# Fitting a nanobody to ferredoxin

Ferredoxin, a small electron-transfer protein, poses a problem of mixed chemistry. At this site, leucine, valine and proline side chains lie among acidic residues and exposed loop backbone. A binder must cover nonpolar surface without stranding polar groups away from water.

Target sequence: MTVQHEAETVGESHDLLEVWIDQDLCTGDGICAQYAPEVFELDIDGLAYVKGGDDELLQAPGATTPVPLPLLRDVTDSAKECPGDCIHVRRVSDKVEVYGPDAE

Starting nanobody (VHH) sequence: QVQLVESGGGLVQAGGSLRLSCAASGRTEGKYYLAWFRQAPGKEREFVAAVDDDGDTLYADSVKGRFTISRDNAKNTVFLQMNSLKPEDTAVYYCAAIVTHPGGEGYPVELYWGQGTQVTVSS

Structure prediction before any mutation:
């Protein structure tokens, strides 16, 4: 019963990802900013937003930023752990959501 | 708009090397990545490698350790050094640019494609 057979390698078969936050679902708990503070930040309204260039918060509905390459794991983890399920992560190449409420 | 022009493809024997170049022109304001994708006949286009404005890189597992992406200091040209080529690397290689909208206007990031350059690796 000791099946240590690895069904999957830890290979990082990656695609480029982009991320946005649905503020209507955001609980404001700050978990995303803890996981990836370079990508997410809580504003004074208590809601999380994605950052653009030069740490600018992108507050328009559906505002999207490409995920920094070193932070793909951190952003994906933040989406998994988000209590409001408000973080949408999708492939840049075909816009298919790979994590979040609209993921298949 | 961004225009991308690839060059450097060709025919090479297995174990050989090629260096692809991609010149980007047009509006590249904002945060953006330059990347290589490839598509073999009968397969879907797949990610190969990317480099961002800060010089950070990402590679597909199938090419890691063999391919190196780099970016010119002029910042509008990306290169893909392909070493230890295998027949399975045969594909059309596409340059891509991924750019954000200036000012955070709520649109998805933009993705632009080059015309592609053929790489053929013979056994």

Every structure and binding effect described here was predicted by computer, not measured. Numbering runs sequentially along each chain, without an antibody scheme. Each design was built from and compared with the best so far, called the reference.

## 1. Y33V+E105F+L111M

In the binder, CDR1 Tyr33 lay against target Pro66 and Leu69 and hydrogen-bonded to the Val67 backbone. In CDR3, Leu111 touched target Val92, while Glu105 had no steady partner. The predicted effect was strongly negative, and no reliable pose emerged. Valine's shorter reach and missing hydroxyl may have contributed.

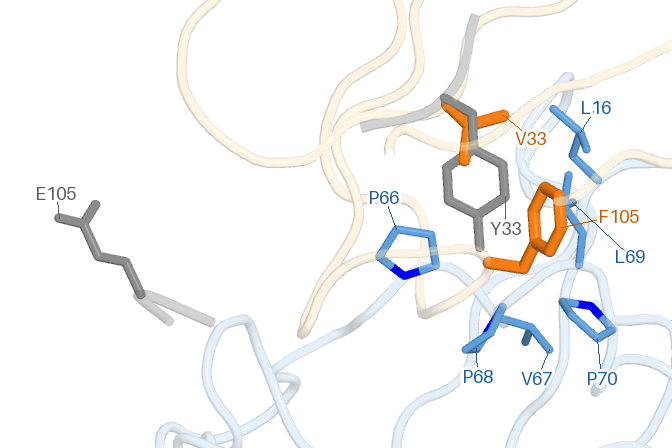
Y33V+E105F on the reference pose near target Pro66 to Pro70, with old side chains gray, new ones orange and target residues blue. Only one of the repeated predictions is pictured each time, with dashes for its possible hydrogen bonds; the text counts only contacts that most of the models share.

## 2. D56K+T57M+L111R

CDR2 Asp56 rested on target Pro70, Thr57 grazed target Leu69, and Leu111 met target Val92. The mutations were predicted to be very harmful, leaving the pose uncertain. Added positive charge might suit an acidic target overall, but here it replaced residues with nonpolar partners.

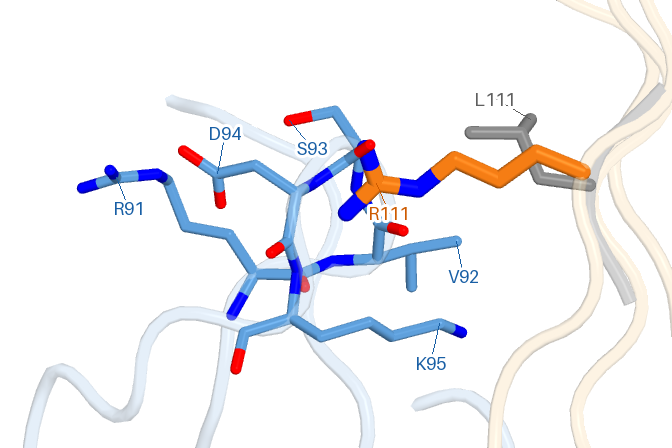
L111R on the reference pose near target Arg91 to Lys95.

## 3. Y33P+D52G+D56E

Binder Tyr33 and CDR2 Asp52 shared target Leu69, while Asp56 touched target Pro70. This design was a much poorer predicted binder and could not be placed confidently. Proline and glycine may have unsettled both loops while removing contact surface.

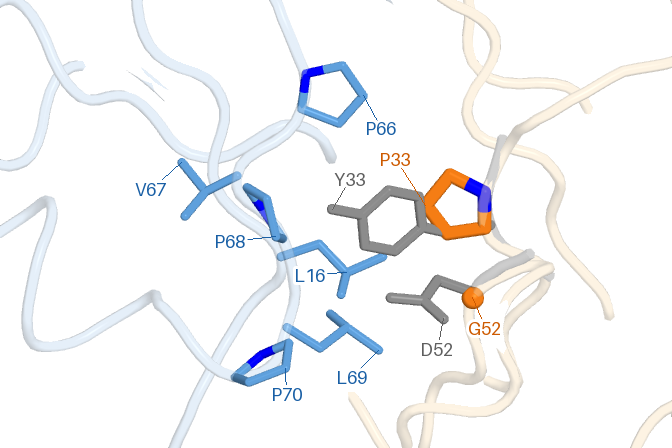
Y33P+D52G on the reference pose near target Pro66 to Pro70.

## 4. D52G+D56Q+V109R

Binder Asp52 and Asp56 met target Leu69 and Pro70, and CDR3 Val109 contacted target Glu18 and Thr64 to Pro66. The predicted effect was strongly negative, with no dependable pose. Arginine may have been too long for valine's niche.

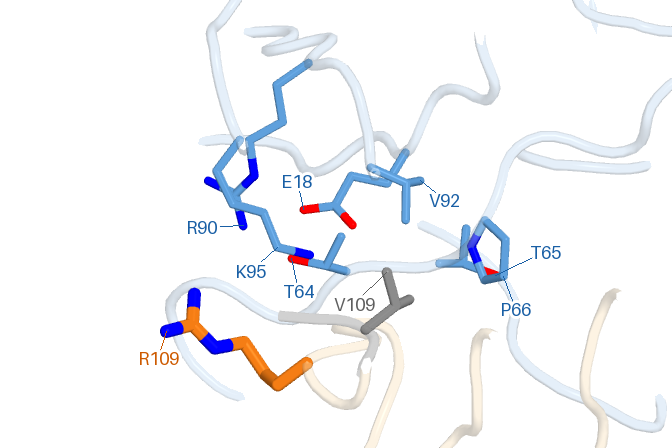
V109R on the reference pose near target Glu18, Pro66 and Arg90.

## 5. A35H+G104T+L111K

CDR1 Ala35 brushed target Leu16, CDR3 Gly104 skimmed target Leu58 and Ala60, and Leu111 touched target Val92. The combination was predicted to be very harmful. No clear pose remained, but crowding or charge beside nonpolar surface could have been responsible.

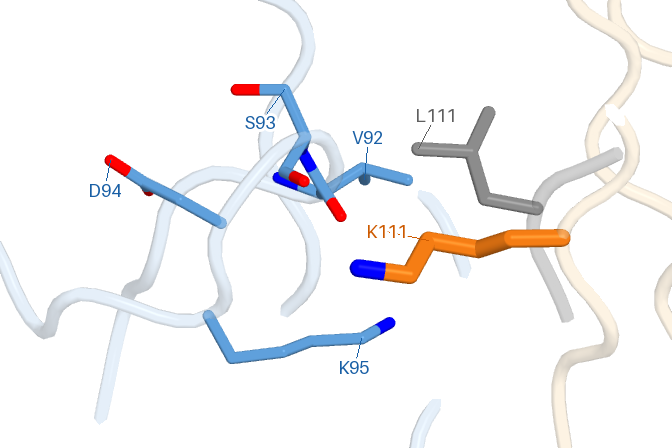
L111K on the reference pose near target Val92 to Lys95.

## 6. Y33V+D52V+G106W

Binder Tyr33 and Asp52 lay against target Leu69, whereas CDR3 Gly106 had no lasting contact. The result was a far poorer predicted binder without a settled pose. Extra hydrophobicity perhaps could not replace the tyrosine's fit.

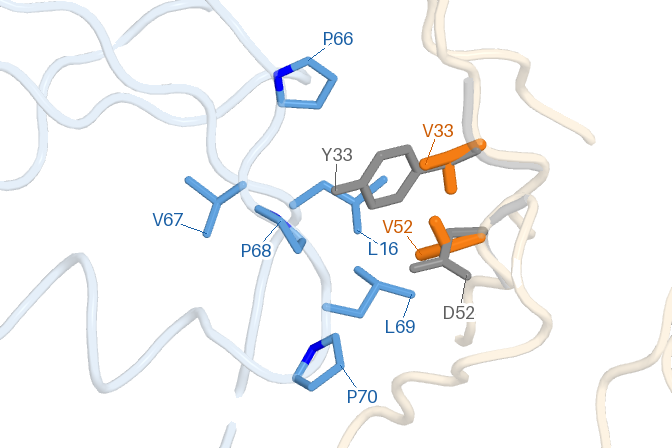
Y33V+D52V on the reference pose near target Pro66 to Pro70.

## 7. I98L

CDR3 Ile98 sat against target Leu16 and Val92. The predicted effect of changing it to leucine was strongly positive, and this design replaced the starting nanobody as the reference. Leu98 kept both partners and added target Pro66, although binder Ala50 lost target Leu16 and binder Val109 lost target Glu18. Leucine is isoleucine's isomer, branching one carbon farther from the backbone, so the gain probably came from shape.

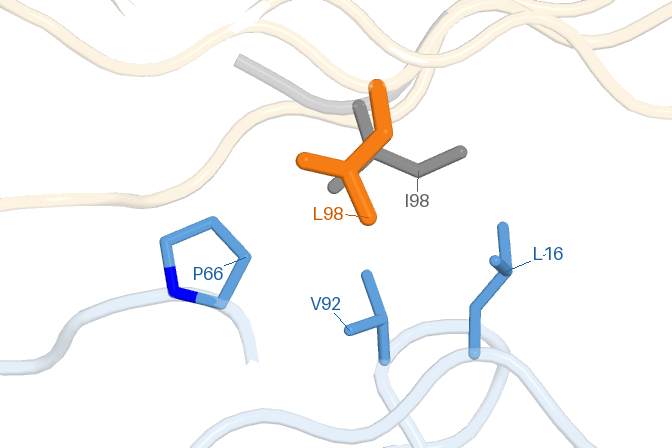
I98L among target Leu16, Pro66 and Val92.

## 8. D52S+L58F+G103P

CDR2 Leu58 contacted target His14, Asp15, Leu69 and Leu72. Binder Asp52 also met Leu69, and CDR3 Gly103 grazed target Glu56. The mutations were predicted to be very harmful. In a different pose, Phe58 touched target Ser93, Ser52 brushed target Arg91, and Pro103 had no steady partner. The ring perhaps fitted leucine's original space poorly.

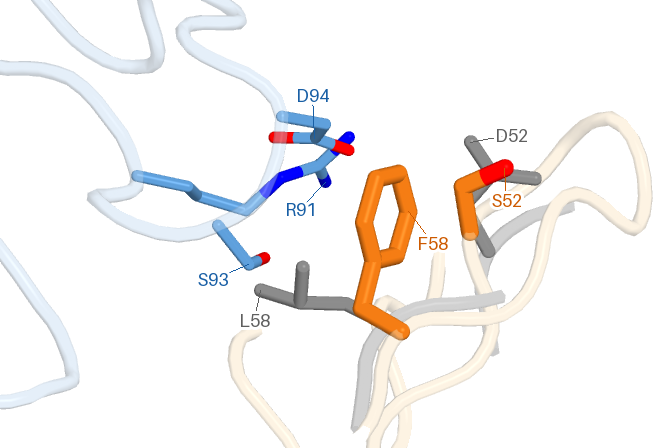
L58F+D52S near target Arg91, Ser93 and Asp94, with the old binder laid onto the new pose.

## 9. Y59F+L98W+G104Q

CDR2 Tyr59 made a backbone hydrogen bond to target His14, Leu98 joined target Leu16, Pro66 and Val92, and Gly104 skimmed target Leu58. The predicted effect was strongly negative, and the pose became uncertain. Tryptophan may have overfilled the space that suited leucine.

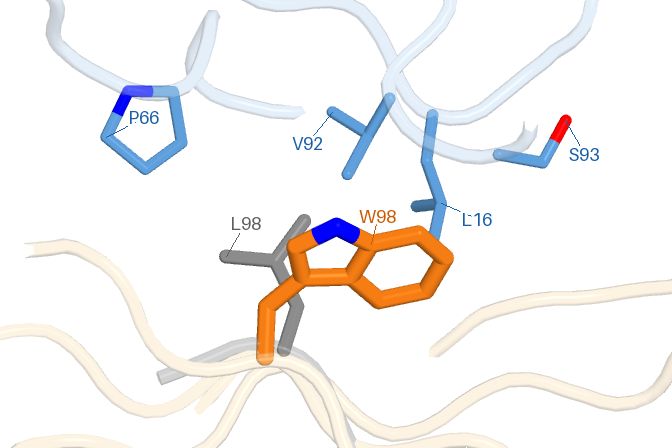
L98W on the reference pose near target Leu16, Pro66 and Val92.

## 10. T100Y

CDR3 Thr100 leaned on target Pro66. Tyrosine was predicted to be harmless but offered no clear gain, so the reference kept threonine. Tyr100 contacted the same proline, suggesting room for a ring but little extra for it to hold.

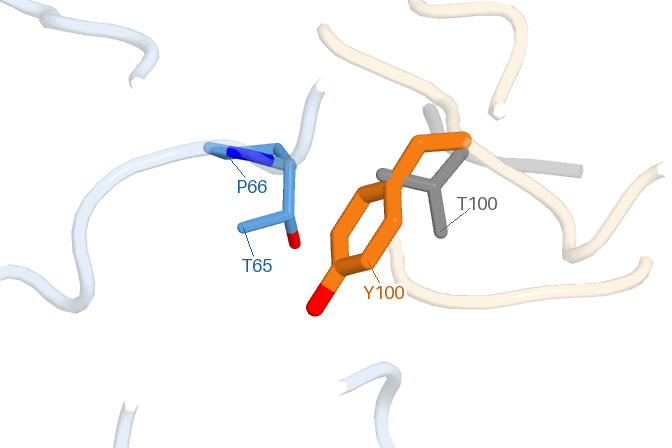
T100Y beside target Thr65 and Pro66.

## 11. Y33I+Y107A+V109P

Binder Tyr33 covered target Pro66 and Leu69. In CDR3, Tyr107 grazed target Ala63 and Thr64, and Val109 met target Thr64 to Pro66 and Val92. This design was a poorer predicted binder. It docked differently, with Ile33 on target Leu16, Pro109 on target Leu72 and Tyr99, and Ala107 just reaching target Val98 and Tyr99. Losing Tyr33 may have released the original pose.

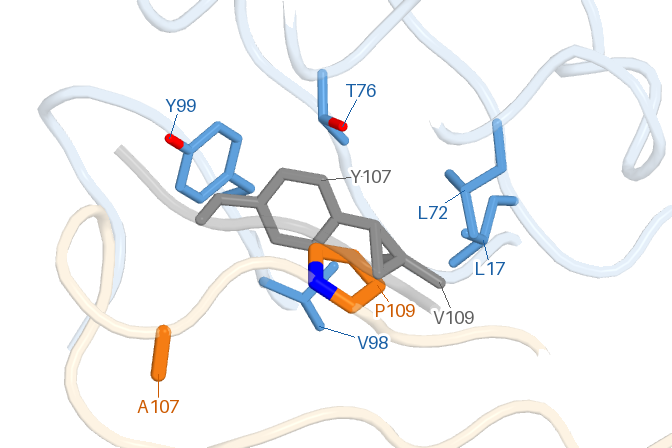
V109P+Y107A near target Leu72, Val98 and Tyr99, with the old binder laid onto the new pose.

## 12. L58W

Binder Leu58 lay among target His14, Asp15, Leu69 and Leu72. This mutation alone was predicted to be very harmful, yielding no reliable pose. The indole was probably too bulky, consistent with the phenylalanine in design 8.

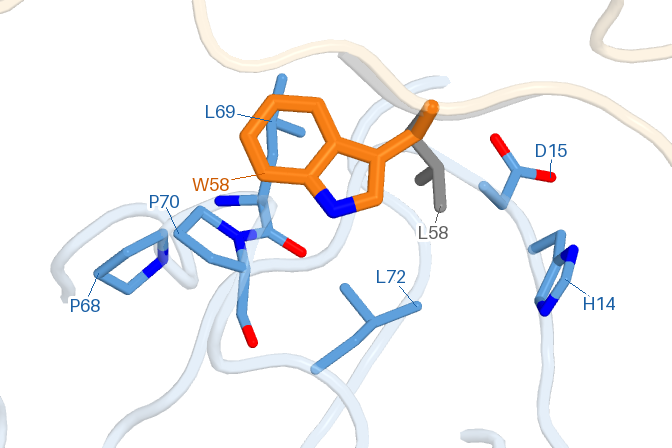
L58W on the reference pose near target His14, Asp15, Leu69 and Leu72.

## 13. Y59L+T100S+G106D

Binder Tyr59 hydrogen-bonded to target His14, Thr100 touched target Pro66, and Gly106 brushed target Ala60 and Ala63. The predicted effect was strongly negative, with no clear placement. The contacts did not explain so large a loss, though replacing glycine may have restricted CDR3.

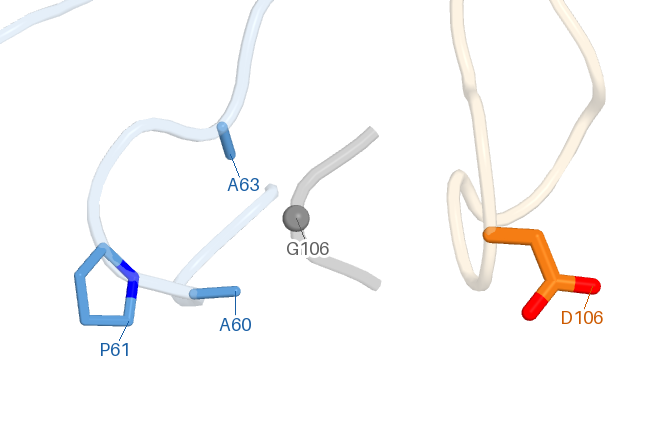
G106D on the reference pose near target Ala60, Pro61 and Ala63.

## 14. Y33W+D52A+G104A

Binder Tyr33 and Asp52 shared target Leu69, and Gly104 lightly touched target Leu58. The design was a much poorer predicted binder, lacking a dependable pose. Aromatic character alone may not have sufficed at position 33.

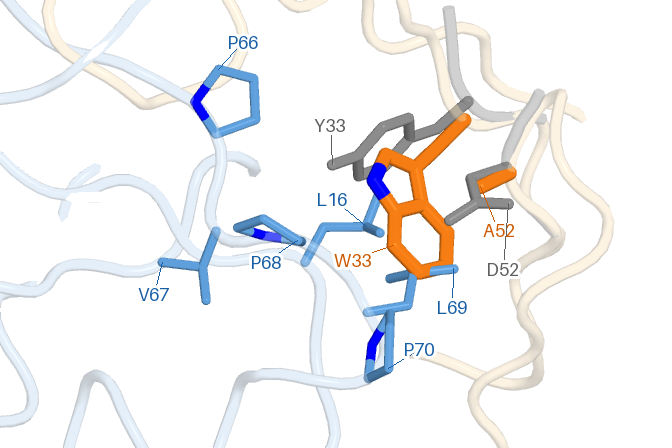
Y33W+D52A on the reference pose near target Pro66 to Pro70.

## 15. Y33D+Y59W+G103Y

Binder Tyr33 covered target Pro66 and Leu69, Tyr59 bonded to target His14, and Gly103 grazed target Glu56. These mutations were predicted to be very harmful, and the pose was unresolved. Burying aspartate against nonpolar residues would probably be costly.

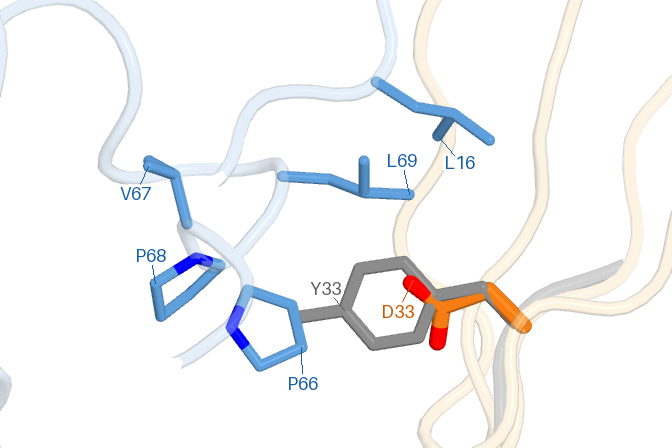
Y33D on the reference pose near target Leu16, Pro66 and Leu69.

## 16. Y33W+G104A+Y107L

Binder Tyr33 rested on target Pro66 and Leu69, while Gly104 and Tyr107 only skimmed the target. The predicted effect was strongly negative, with no trustworthy pose. Design 14 shared Y33W+G104A, which cast suspicion on that pair without separating ring bulk from lost flexibility.

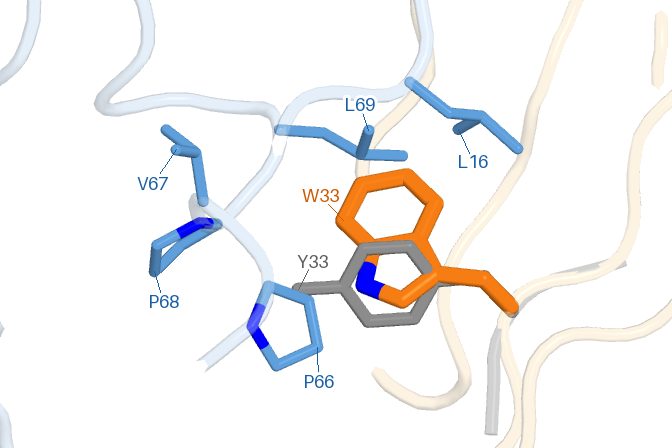
Y33W on the reference pose near target Leu16, Pro66 and Leu69.

## 17. V51W+D52W+E105W

CDR2 Val51 grazed target Leu69, Asp52 lay against it, and Glu105 brushed target Ala60. This was a far poorer predicted binder that could not be positioned reliably. Adjacent tryptophans may have distorted CDR2.

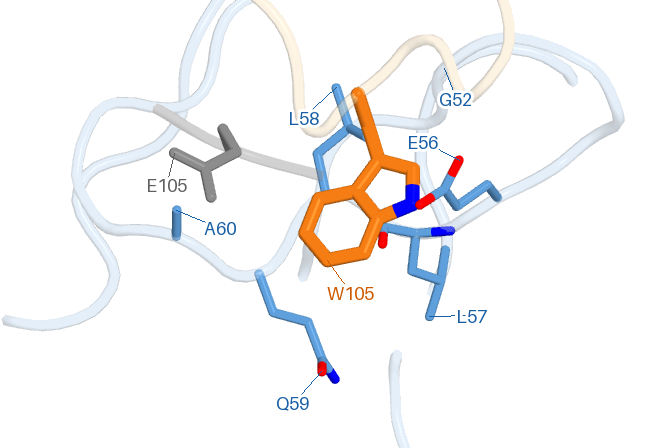
E105W on the reference pose near target Glu56 to Ala60.

## 18. H101P+P102T+Y107N

In CDR3, His101 and Pro102 had no steady partners, and Tyr107 only grazed target Ala63 and Thr64. The mutations were predicted to be helpful and joined I98L in the reference.

Pro101 formed a backbone-to-backbone hydrogen bond with target Gly53 and contacted target Leu58 and Pro66. Thr102 reached target Asp54, while Asn107 had no stable contact. Binder Thr100 gained target Gly53, and Ala50 regained target Leu16 as Leu98 lost it. Moving the proline may have turned the loop's backbone toward the target, although no mutation was tested alone.

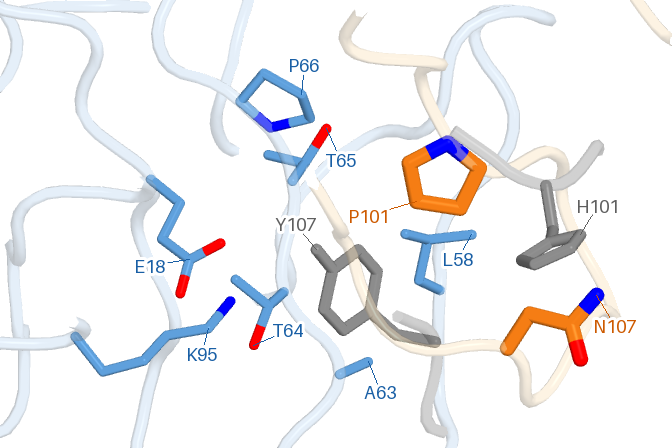
H101P+Y107N near target Leu58 and Ala63 to Pro66.

## 19. A50F+P108T+V109P

CDR2 Ala50 touched target Leu16 and Leu69. In CDR3, Pro108 had no steady partner, and Val109 lay along target Thr64 to Pro66. The predicted effect was positive, and this design became the reference.

In a shifted pose, Phe50 spanned target Leu16, Pro68, Leu69 and Pro70. Thr108 met target Thr64, and Pro109 kept valine's partners while adding target Glu18. Binder Lys31 gained a salt bridge to target Asp55, Phe47 reached target Leu69, and Asn107 made a backbone-to-backbone hydrogen bond with target Thr64. Binder Tyr33 lost target Leu69, Phe37 lost target Ser93, and Glu44 left the like-charged target Asp94.

Broader nonpolar coverage and a reshaped CDR3 plausibly both contributed. V109P had also appeared in the poorer design 11, so its value may depend on context.

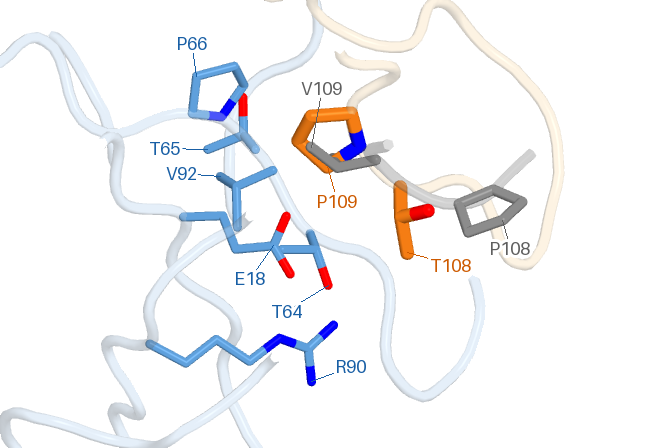
V109P+P108T near target Glu18 and Thr64 to Pro66.

## What the target asks of a binder

The best design carried A50F+I98L+H101P+P102T+Y107N+P108T+V109P. It was a far better predicted binder than the start, with a confidently modelled interface, although binder Asp54 lay near the like-charged target Glu38.

Final sequence: QVQLVESGGGLVQAGGSLRLSCAASGRTEGKYYLAWFRQAPGKEREFVAFVDDDGDTLYADSVKGRFTISRDNAKNTVFLQMNSLKPEDTAVYYCAALVTPTGGEGNTPELYWGQGTQVTVSS

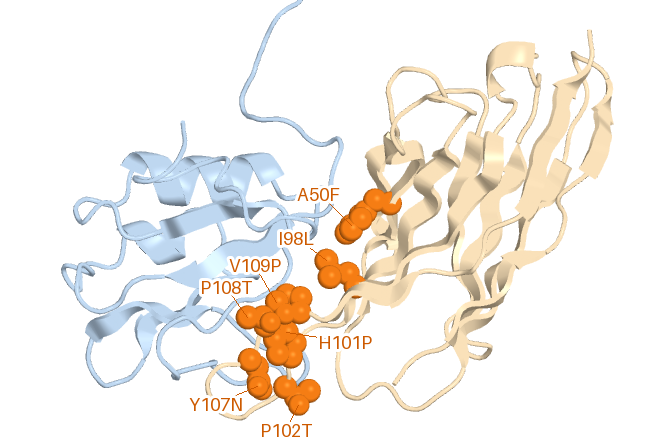
The final complex, with ferredoxin pale blue, the nanobody pale orange and mutated side chains as orange spheres.

The predictions favored closely fitted nonpolar side chains over target Leu16, Pro66, Pro68, Leu69, Pro70 and Val92. On the binder, leucine at 98 had the clearest support, accompanied by tyrosine at 33, phenylalanine at 37, 47 and 50, and leucine at 58 and 111. Around this core, they favored a CDR3 with prolines at 101 and 109 and backbone hydrogen bonds to target Gly53 and Thr64, along with Lys31 facing target Asp55. Binder position 100 accepted threonine or tyrosine.

The predictions disfavored tryptophan at binder position 58. Less certainly, because these mutations came in groups, they also disfavored replacing Tyr33 or Asp52, putting tryptophan at 98, substituting the CDR3 glycines, and placing positive charge at 109 or 111.